# A nanobody against a Moorena acyltransferase

The target was an acyltransferase from an unclassified Moorena, possibly a single domain of it: MRCTRCHIQTHPGSSITIGNGTRIHTRSEVKGDVAIGNSVCCAANVFISSGRHMYDYVPELTINEQDQKYLEDHGKNYSNPIVISDNCWLGINVVVTEGITIGSGCVIGANTVATKNIPPYSVAGGVPAKVLKKRLP

The starting nanobody, numbered sequentially like the target, was: EVQLVESGGGLVQTGGSLRLSCTASGSISSFGYMGWYRQVPGTQYELVAGIFNNGNTDYEDSVKGRFTISRDNAKNTLYLQMNSLKPEDTGMYYCAGDKPGTLDMSWGQGTQVTVSS

Predicted starting complex, target first:
Amino acid sequence: MRCTRCHIQTHPGSSITIGNGTRIHTRSEVKGDVAIGNSVCCAANVFISSGRHMYDYVPELTINEQDQKYLEDHGKNYSNPIVISDNCWLGINVVVTEGITIGSGCVIGANTVATKNIPPYSVAGGVPAKVLKKRLP
Amino acid sequence: EVQLVESGGGLVQTGGSLRLSCTASGSISSFGYMGWYRQVPGTQYELVAGIFNNGNTDYEDSVKGRFTISRDNAKNTLYLQMNSLKPEDTGMYYCAGDKPGTLDMSWGQGTQVTVSS
């Protein structure tokens, strides 16, 4: 794994694994519960986070109060694990949100926000991401 | 090195049903995604249906509402229930699994589905 001027951060009770030959370029961030496979290329400024703020947990409370309430009730901050499988290319400024799996061999276009699972050997792009075409496995 | 073996293919009339099974030689719980692919000789594979480890599914548009994918991790088996079959569904059906930490998908040998008019 190679990470140049990037930020990799776990929380209590979370883990990050990054496979062989994976490169994470400048200004990229990987936070929370994230598994990244082998031979993944994350371009610059990629954001991968398994967490989010609670906005719908106790709606009458402020965002920070909801986060605190969630922590008190569950013993840990909200996190929904992310999996990025082998041989993916994540373009510059890609965002990957909580709880999704990106299958092997995917190409994720620049400035994409991935909010749902992406099947293996897909080319995806947009906000929110859509599968634009399939690659052969 | 999990091996995948498909079964349940055969000849069926238009409008009929088949249930495909894919049995693994080991645990399938480590596959983040499993799917059924099909091919008519001389053409490219196409994804028919897939299922993620969290239960989320995807389907090719032409099979939505007719086919149902499911996985039983306890039995190490992937299923495809195929209803309202059409001649266009004819092809070799392959089970495949995508496991983090390997570069290639695992593939079965295929099972033939033939839908007659």

All structures and binding outcomes described here were computed rather than measured.

## CDR1 and the target's proline pair

The first variant was p.Tyr33Phe, in CDR1. Tyr33 had no contacts to assign, because the starting nanobody could not be placed reliably on the target. The variant was predicted to bind more tightly and became the parent. Phe33 lay against target Pro119 and Pro120. Proline rings make good partners for an aromatic face, and losing the hydroxyl may have spared the cost of burying a polar group.

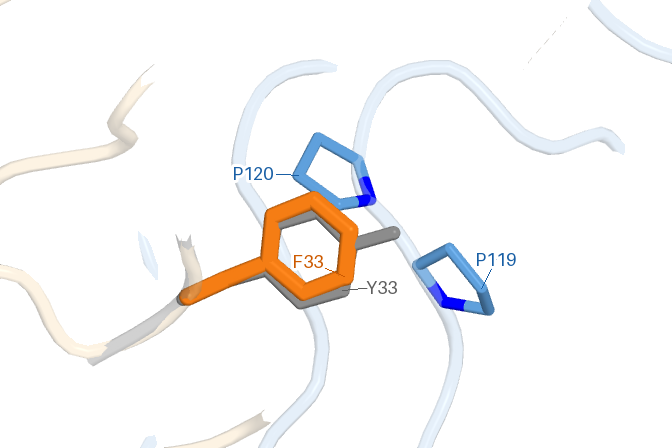
Position 33 in p.Tyr33Phe beside target Pro119 and Pro120, with the old side chain gray, the new one orange and target residues blue. Throughout, dashed lines are the polar contacts of just the one model drawn; the text counts only contacts that most of the models share.

## CDR3 near Tyr121 and Asp86

Next came p.Met105Lys, at a CDR3 methionine that rested on target Pro120 and Tyr121. The calculation disfavored it, and the binding mode became uncertain. Lysine has similar reach, but its charged tip was probably a poor match for those two rings.

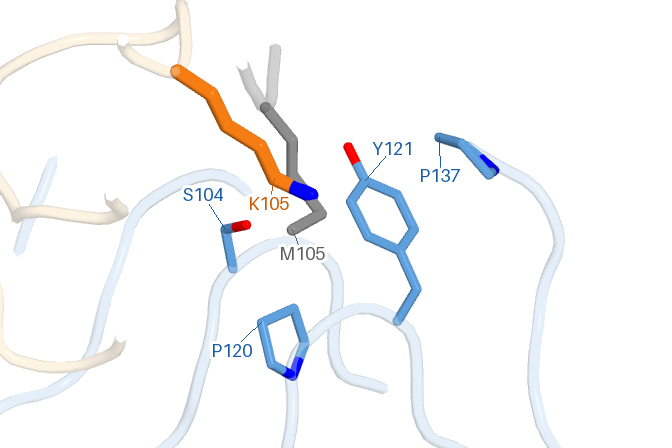
The p.Met105Lys site with target Ser104, Pro120, Tyr121 and Pro137.

In the same loop, p.Thr102Pro replaced a residue whose backbone hydrogen-bonded to target Asp86. Predicted binding weakened. Pro102 only grazed Asp86, plausibly because proline has no amide hydrogen to donate and restricts the shape of the loop.

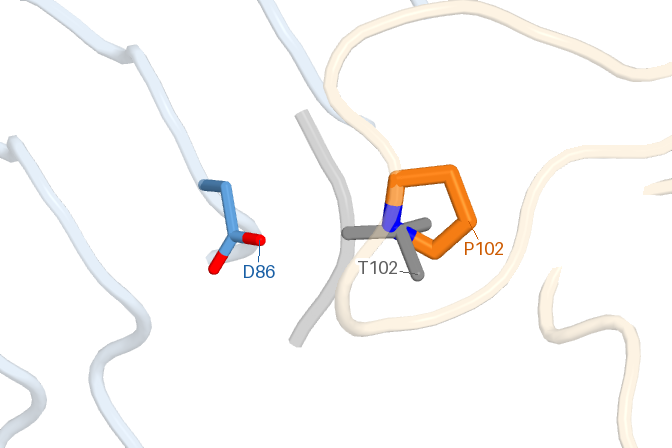
The p.Thr102Pro mutation next to target Asp86.

## The surface from Thr101 to Pro120

Phe52 in CDR2 covered target Thr101, on a strand, and the loop residues Asn117, Ile118 and Pro119. With p.Phe52Arg, the nanobody was predicted to bind far more weakly. No dependable placement remained, suggesting that a flexible, charged side chain could not replace a ring on this uncharged patch.

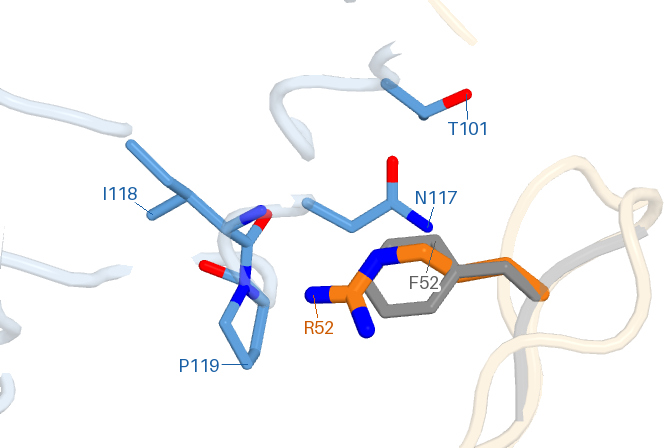
The p.Phe52Arg variant laid onto the parent's pose, with target Thr101, Asn117, Ile118 and Pro119.

The mutation p.Phe33Leu changed the CDR1 residue lying on target Pro119 and Pro120. It was strongly disfavored by the calculation, which no longer settled on a binding mode. Leucine is also hydrophobic, so the prolines seemed to need a flat ring in particular.

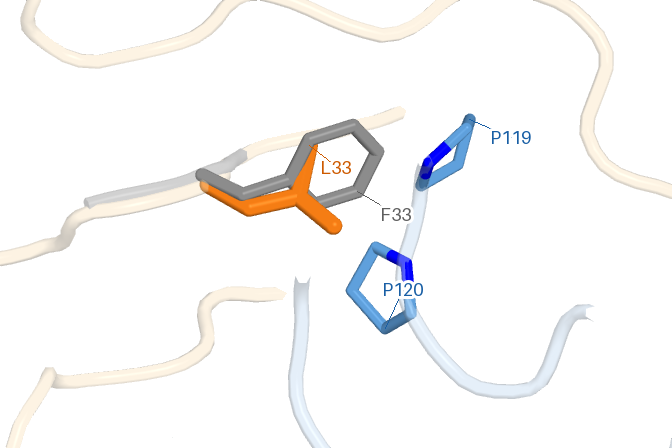
The p.Phe33Leu variant superposed on the parent's pose near target Pro119 and Pro120.

## Polar contacts at Ser85 and Ser104

In CDR1, p.Gly32Asn added a side chain where glycine had made no consistent contact. This variant was favored by the calculation and carried forward. Asn32 hydrogen-bonded to target Ser85. Elsewhere, nanobody Gln44 lost its packing on target Leu136, nanobody Asp58 loosened from target Pro119, and the backbone bond from Thr102 to target Asp86 disappeared. The new bond apparently outweighed these losses, although replacing glycine may also have steadied the loop.

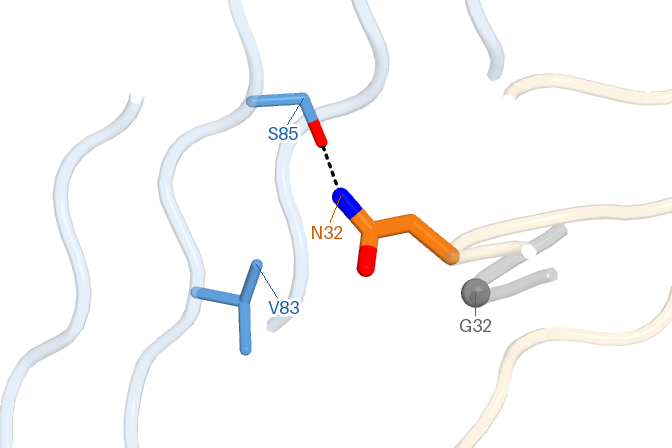
The p.Gly32Asn site with target Val83 and Ser85.

The next mutation, p.Asp98Thr, altered a CDR3 aspartate that hydrogen-bonded to both the backbone and side chain of target Ser104 and packed against that serine and Pro120. Much weaker binding was predicted, and the complex became poorly defined. Threonine, being shorter and neutral, probably could not reproduce the carboxylate's paired bonds.

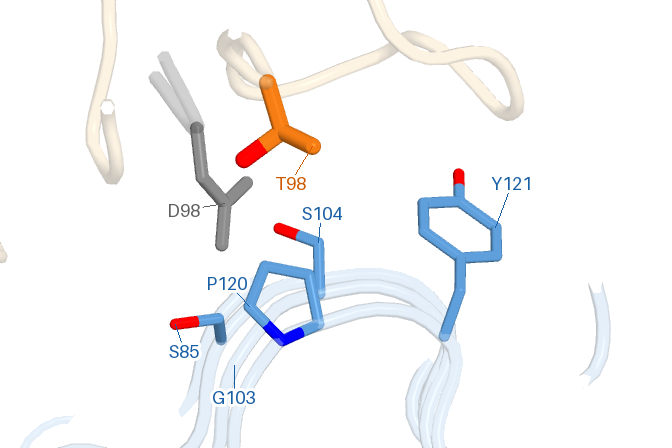
The p.Asp98Thr site among target Ser85, Gly103, Ser104, Pro120 and Tyr121.

## CDR2 and the loops around Asn117 and Asp86

The variant p.Phe52Trp+p.Pro100Ser changed both the ring covering target Thr101, Asn117, Ile118 and Pro119 and a CDR3 proline that brushed target Asp86. Together the mutations were heavily disfavored. Trp52 kept the old partners and added target Gly103, while Ser100 hydrogen-bonded to Asp86. However, the nanobody shifted, losing the bond from Asn32 to target Ser85 and the packing of Asp98 on target Ser104. The larger ring or a looser CDR3 could have been responsible, and this variant could not distinguish them.

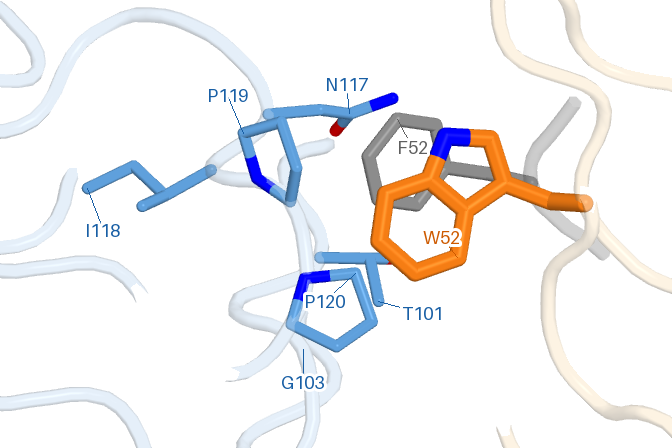
The p.Phe52Trp mutation with target Thr101, Gly103, Asn117, Ile118, Pro119 and Pro120.

Further along CDR2, p.Asn56Asp replaced an asparagine in only glancing contact with target Gly99 and Asn117. The calculation predicted tighter binding, making this the new parent. Asp56 formed a hydrogen bond to Asn117, probably because a carboxylate is a stronger acceptor than an amide of similar shape.

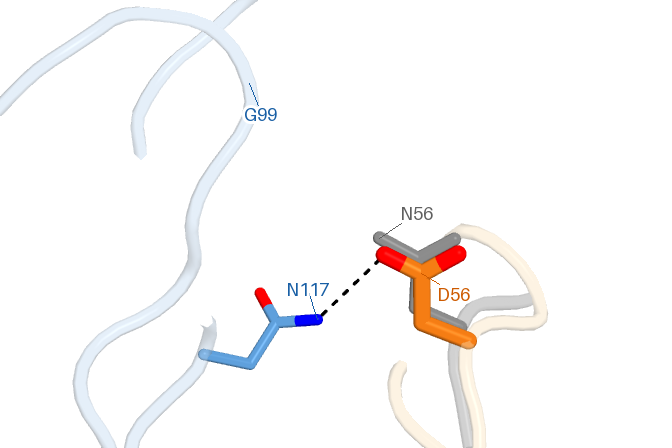
The p.Asn56Asp site near target Gly99 and Asn117.

## Packing around Pro119

On this parent, p.Phe33Leu again removed the ring resting on target Pro119 and Pro120. The variant was predicted to bind far more weakly and could not be positioned with any certainty. The polar bonds gained since the earlier attempt evidently did not make the ring dispensable.

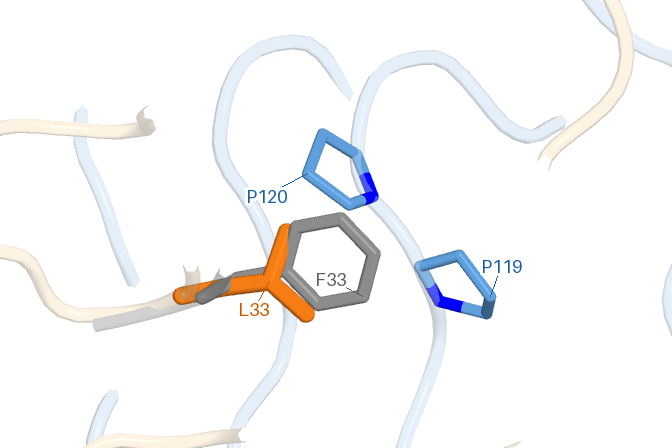
The p.Phe33Leu mutation beside target Pro119 and Pro120.

Asp58 in CDR2 was by then only skimming target Pro119. With p.Asp58Tyr, predicted binding was essentially unchanged, and the parent was retained. Tyr58 did pack against the proline, but the added contact brought no clear benefit.

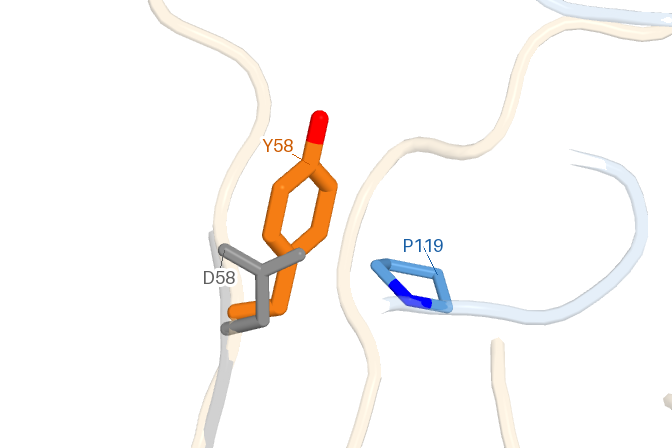
The p.Asp58Tyr site and target Pro119.

The variant p.Phe52Leu put a branched aliphatic side chain in place of the ring spanning target Thr101, Asn117, Ile118 and Pro119. The calculation strongly disfavored it and gave no trustworthy arrangement of the complex. Leucine was probably too small to cover the patch.

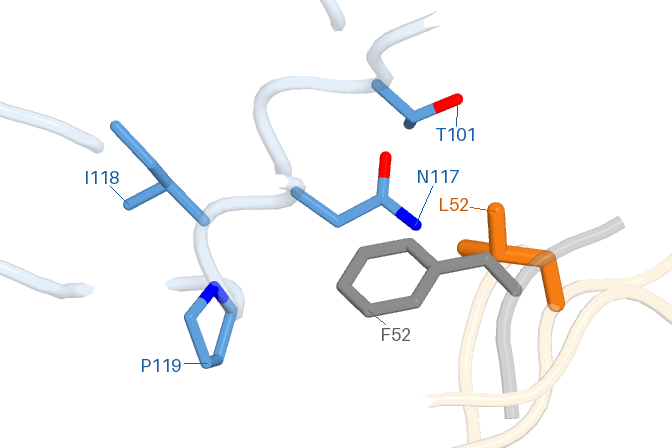
The p.Phe52Leu mutation with target Thr101, Asn117, Ile118 and Pro119.

The same ring, with the same partners, was replaced in p.Phe52Met. Predicted binding fell sharply. Met52 held on to target Thr101 and Asn117 but lost Ile118 and Pro119. Elsewhere, nanobody Asn54 gained a hydrogen bond to target Asn117, while nanobody Asp58 and Met105 gained packing on target Pro119 and Pro137, respectively. These did not compensate, suggesting that the breadth of the phenyl ring mattered more than hydrophobicity alone.

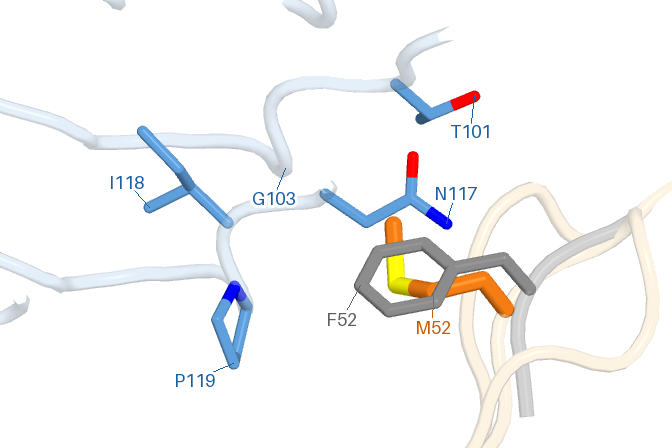
The p.Phe52Met site with target Thr101, Gly103, Asn117, Ile118 and Pro119.

With p.Phe33Tyr, the ring on target Pro119 and Pro120 regained its original hydroxyl. The reversion was strongly disfavored by the calculation. Tyr33 still lay on both prolines, so the contacts did not explain the loss. An unsatisfied or crowded hydroxyl would fit both this result and the first variant.

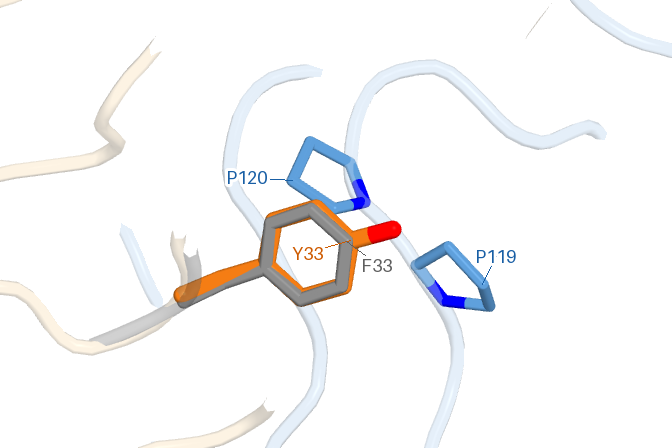
The p.Phe33Tyr mutation against target Pro119 and Pro120.

## The rim at Tyr121 and the neighboring target Ser104

The variant p.Asn53Gly+p.Asp104Ser combined changes at a CDR2 asparagine with no persistent contact and a CDR3 aspartate at the fringe of target Tyr121. It was predicted to bind more tightly and became the parent. Gly53 still had no lasting partner, and the nanobody's new Ser104 remained marginal to Tyr121, so the contacts offered no explanation. Backbone freedom at 53 or the loss of charge at 104 might have helped, but neither mutation was tested alone.

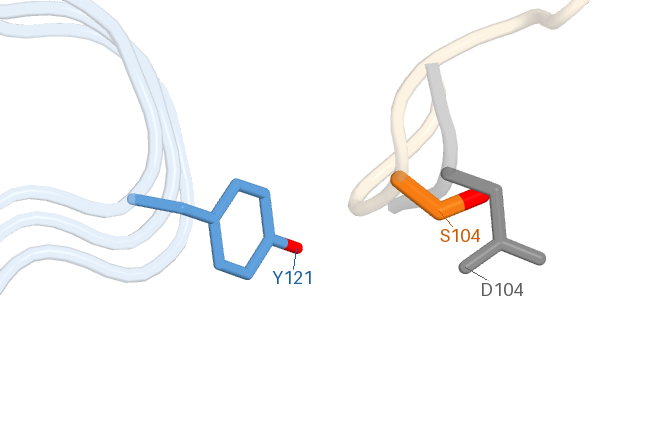
The nanobody's p.Asp104Ser mutation beside target Tyr121.

In p.Asp98Gly, CDR3 lost the side chain that hydrogen-bonded to target Ser104 and packed on it and Pro120. Far weaker binding was predicted. Gly98 made no stable contact, which, together with the threonine result, pointed to the carboxylate as an anchor.

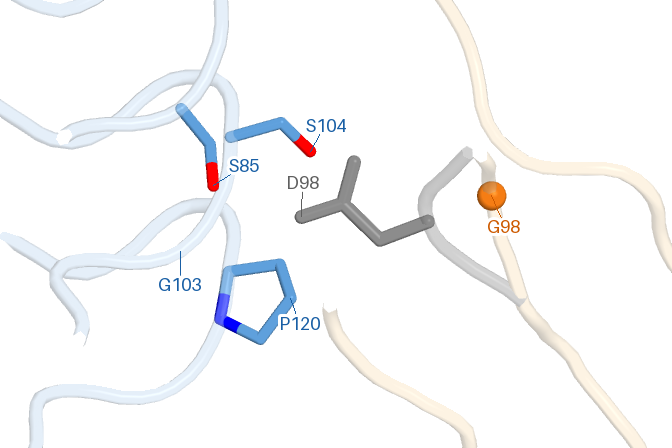
The p.Asp98Gly site with target Ser85, Gly103, Ser104 and Pro120.

## The complex and the target's preferences

The best design was p.Gly32Asn+p.Tyr33Phe+p.Asn53Gly+p.Asn56Asp+p.Asp104Ser. It was predicted to bind far more tightly than the starting nanobody, through a confidently modelled interface.

Its sequence was: EVQLVESGGGLVQTGGSLRLSCTASGSISSFNFMGWYRQVPGTQYELVAGIFGNGDTDYEDSVKGRFTISRDNAKNTLYLQMNSLKPEDTGMYYCAGDKPGTLSMSWGQGTQVTVSS

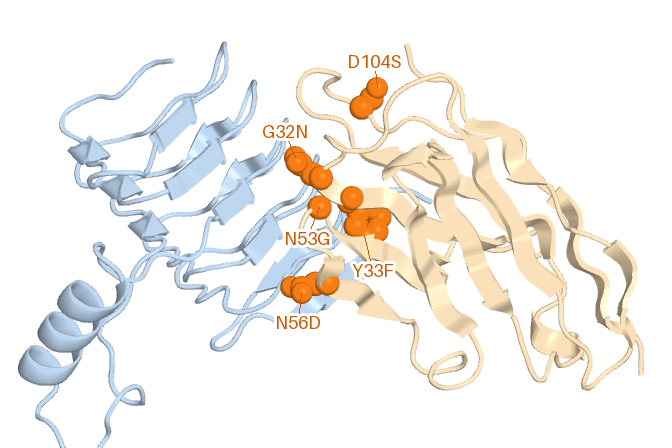
The whole final complex, with the target pale blue, the nanobody pale orange and side chains that differ from the start as orange spheres.

The predictions favored a nonpolar core around target Pro119 and Pro120. The nanobody supplied Phe33 on both prolines, Phe52 across target Thr101 and Asn117 to Pro119, and Met105 on target Pro120 and Tyr121. Its framework, which was never varied, added Leu47 against target Pro119, with Gln44 packing and a Tyr45 backbone hydrogen bond at target Pro137.

Around that core, the calculation favored short polar side chains: Asp98 for target Ser104, Asn32 for target Ser85 and Asp56 for target Asn117. In the final model, the backbone of nanobody Gly101, Thr102 and Leu103 hydrogen-bonded to target Asp86, and Leu103 also packed on target Asn38 and Asp86.

The predictions argued against a hydroxyl on the ring at nanobody position 33, aliphatic replacements at 33 or 52, positive charge at 52 or 105, proline at 102 and loss of the carboxylate at 98. Extra contacts alone were a poor guide, and the favored designs kept both phenyl rings and Asp98 while adding hydrogen bonds around them.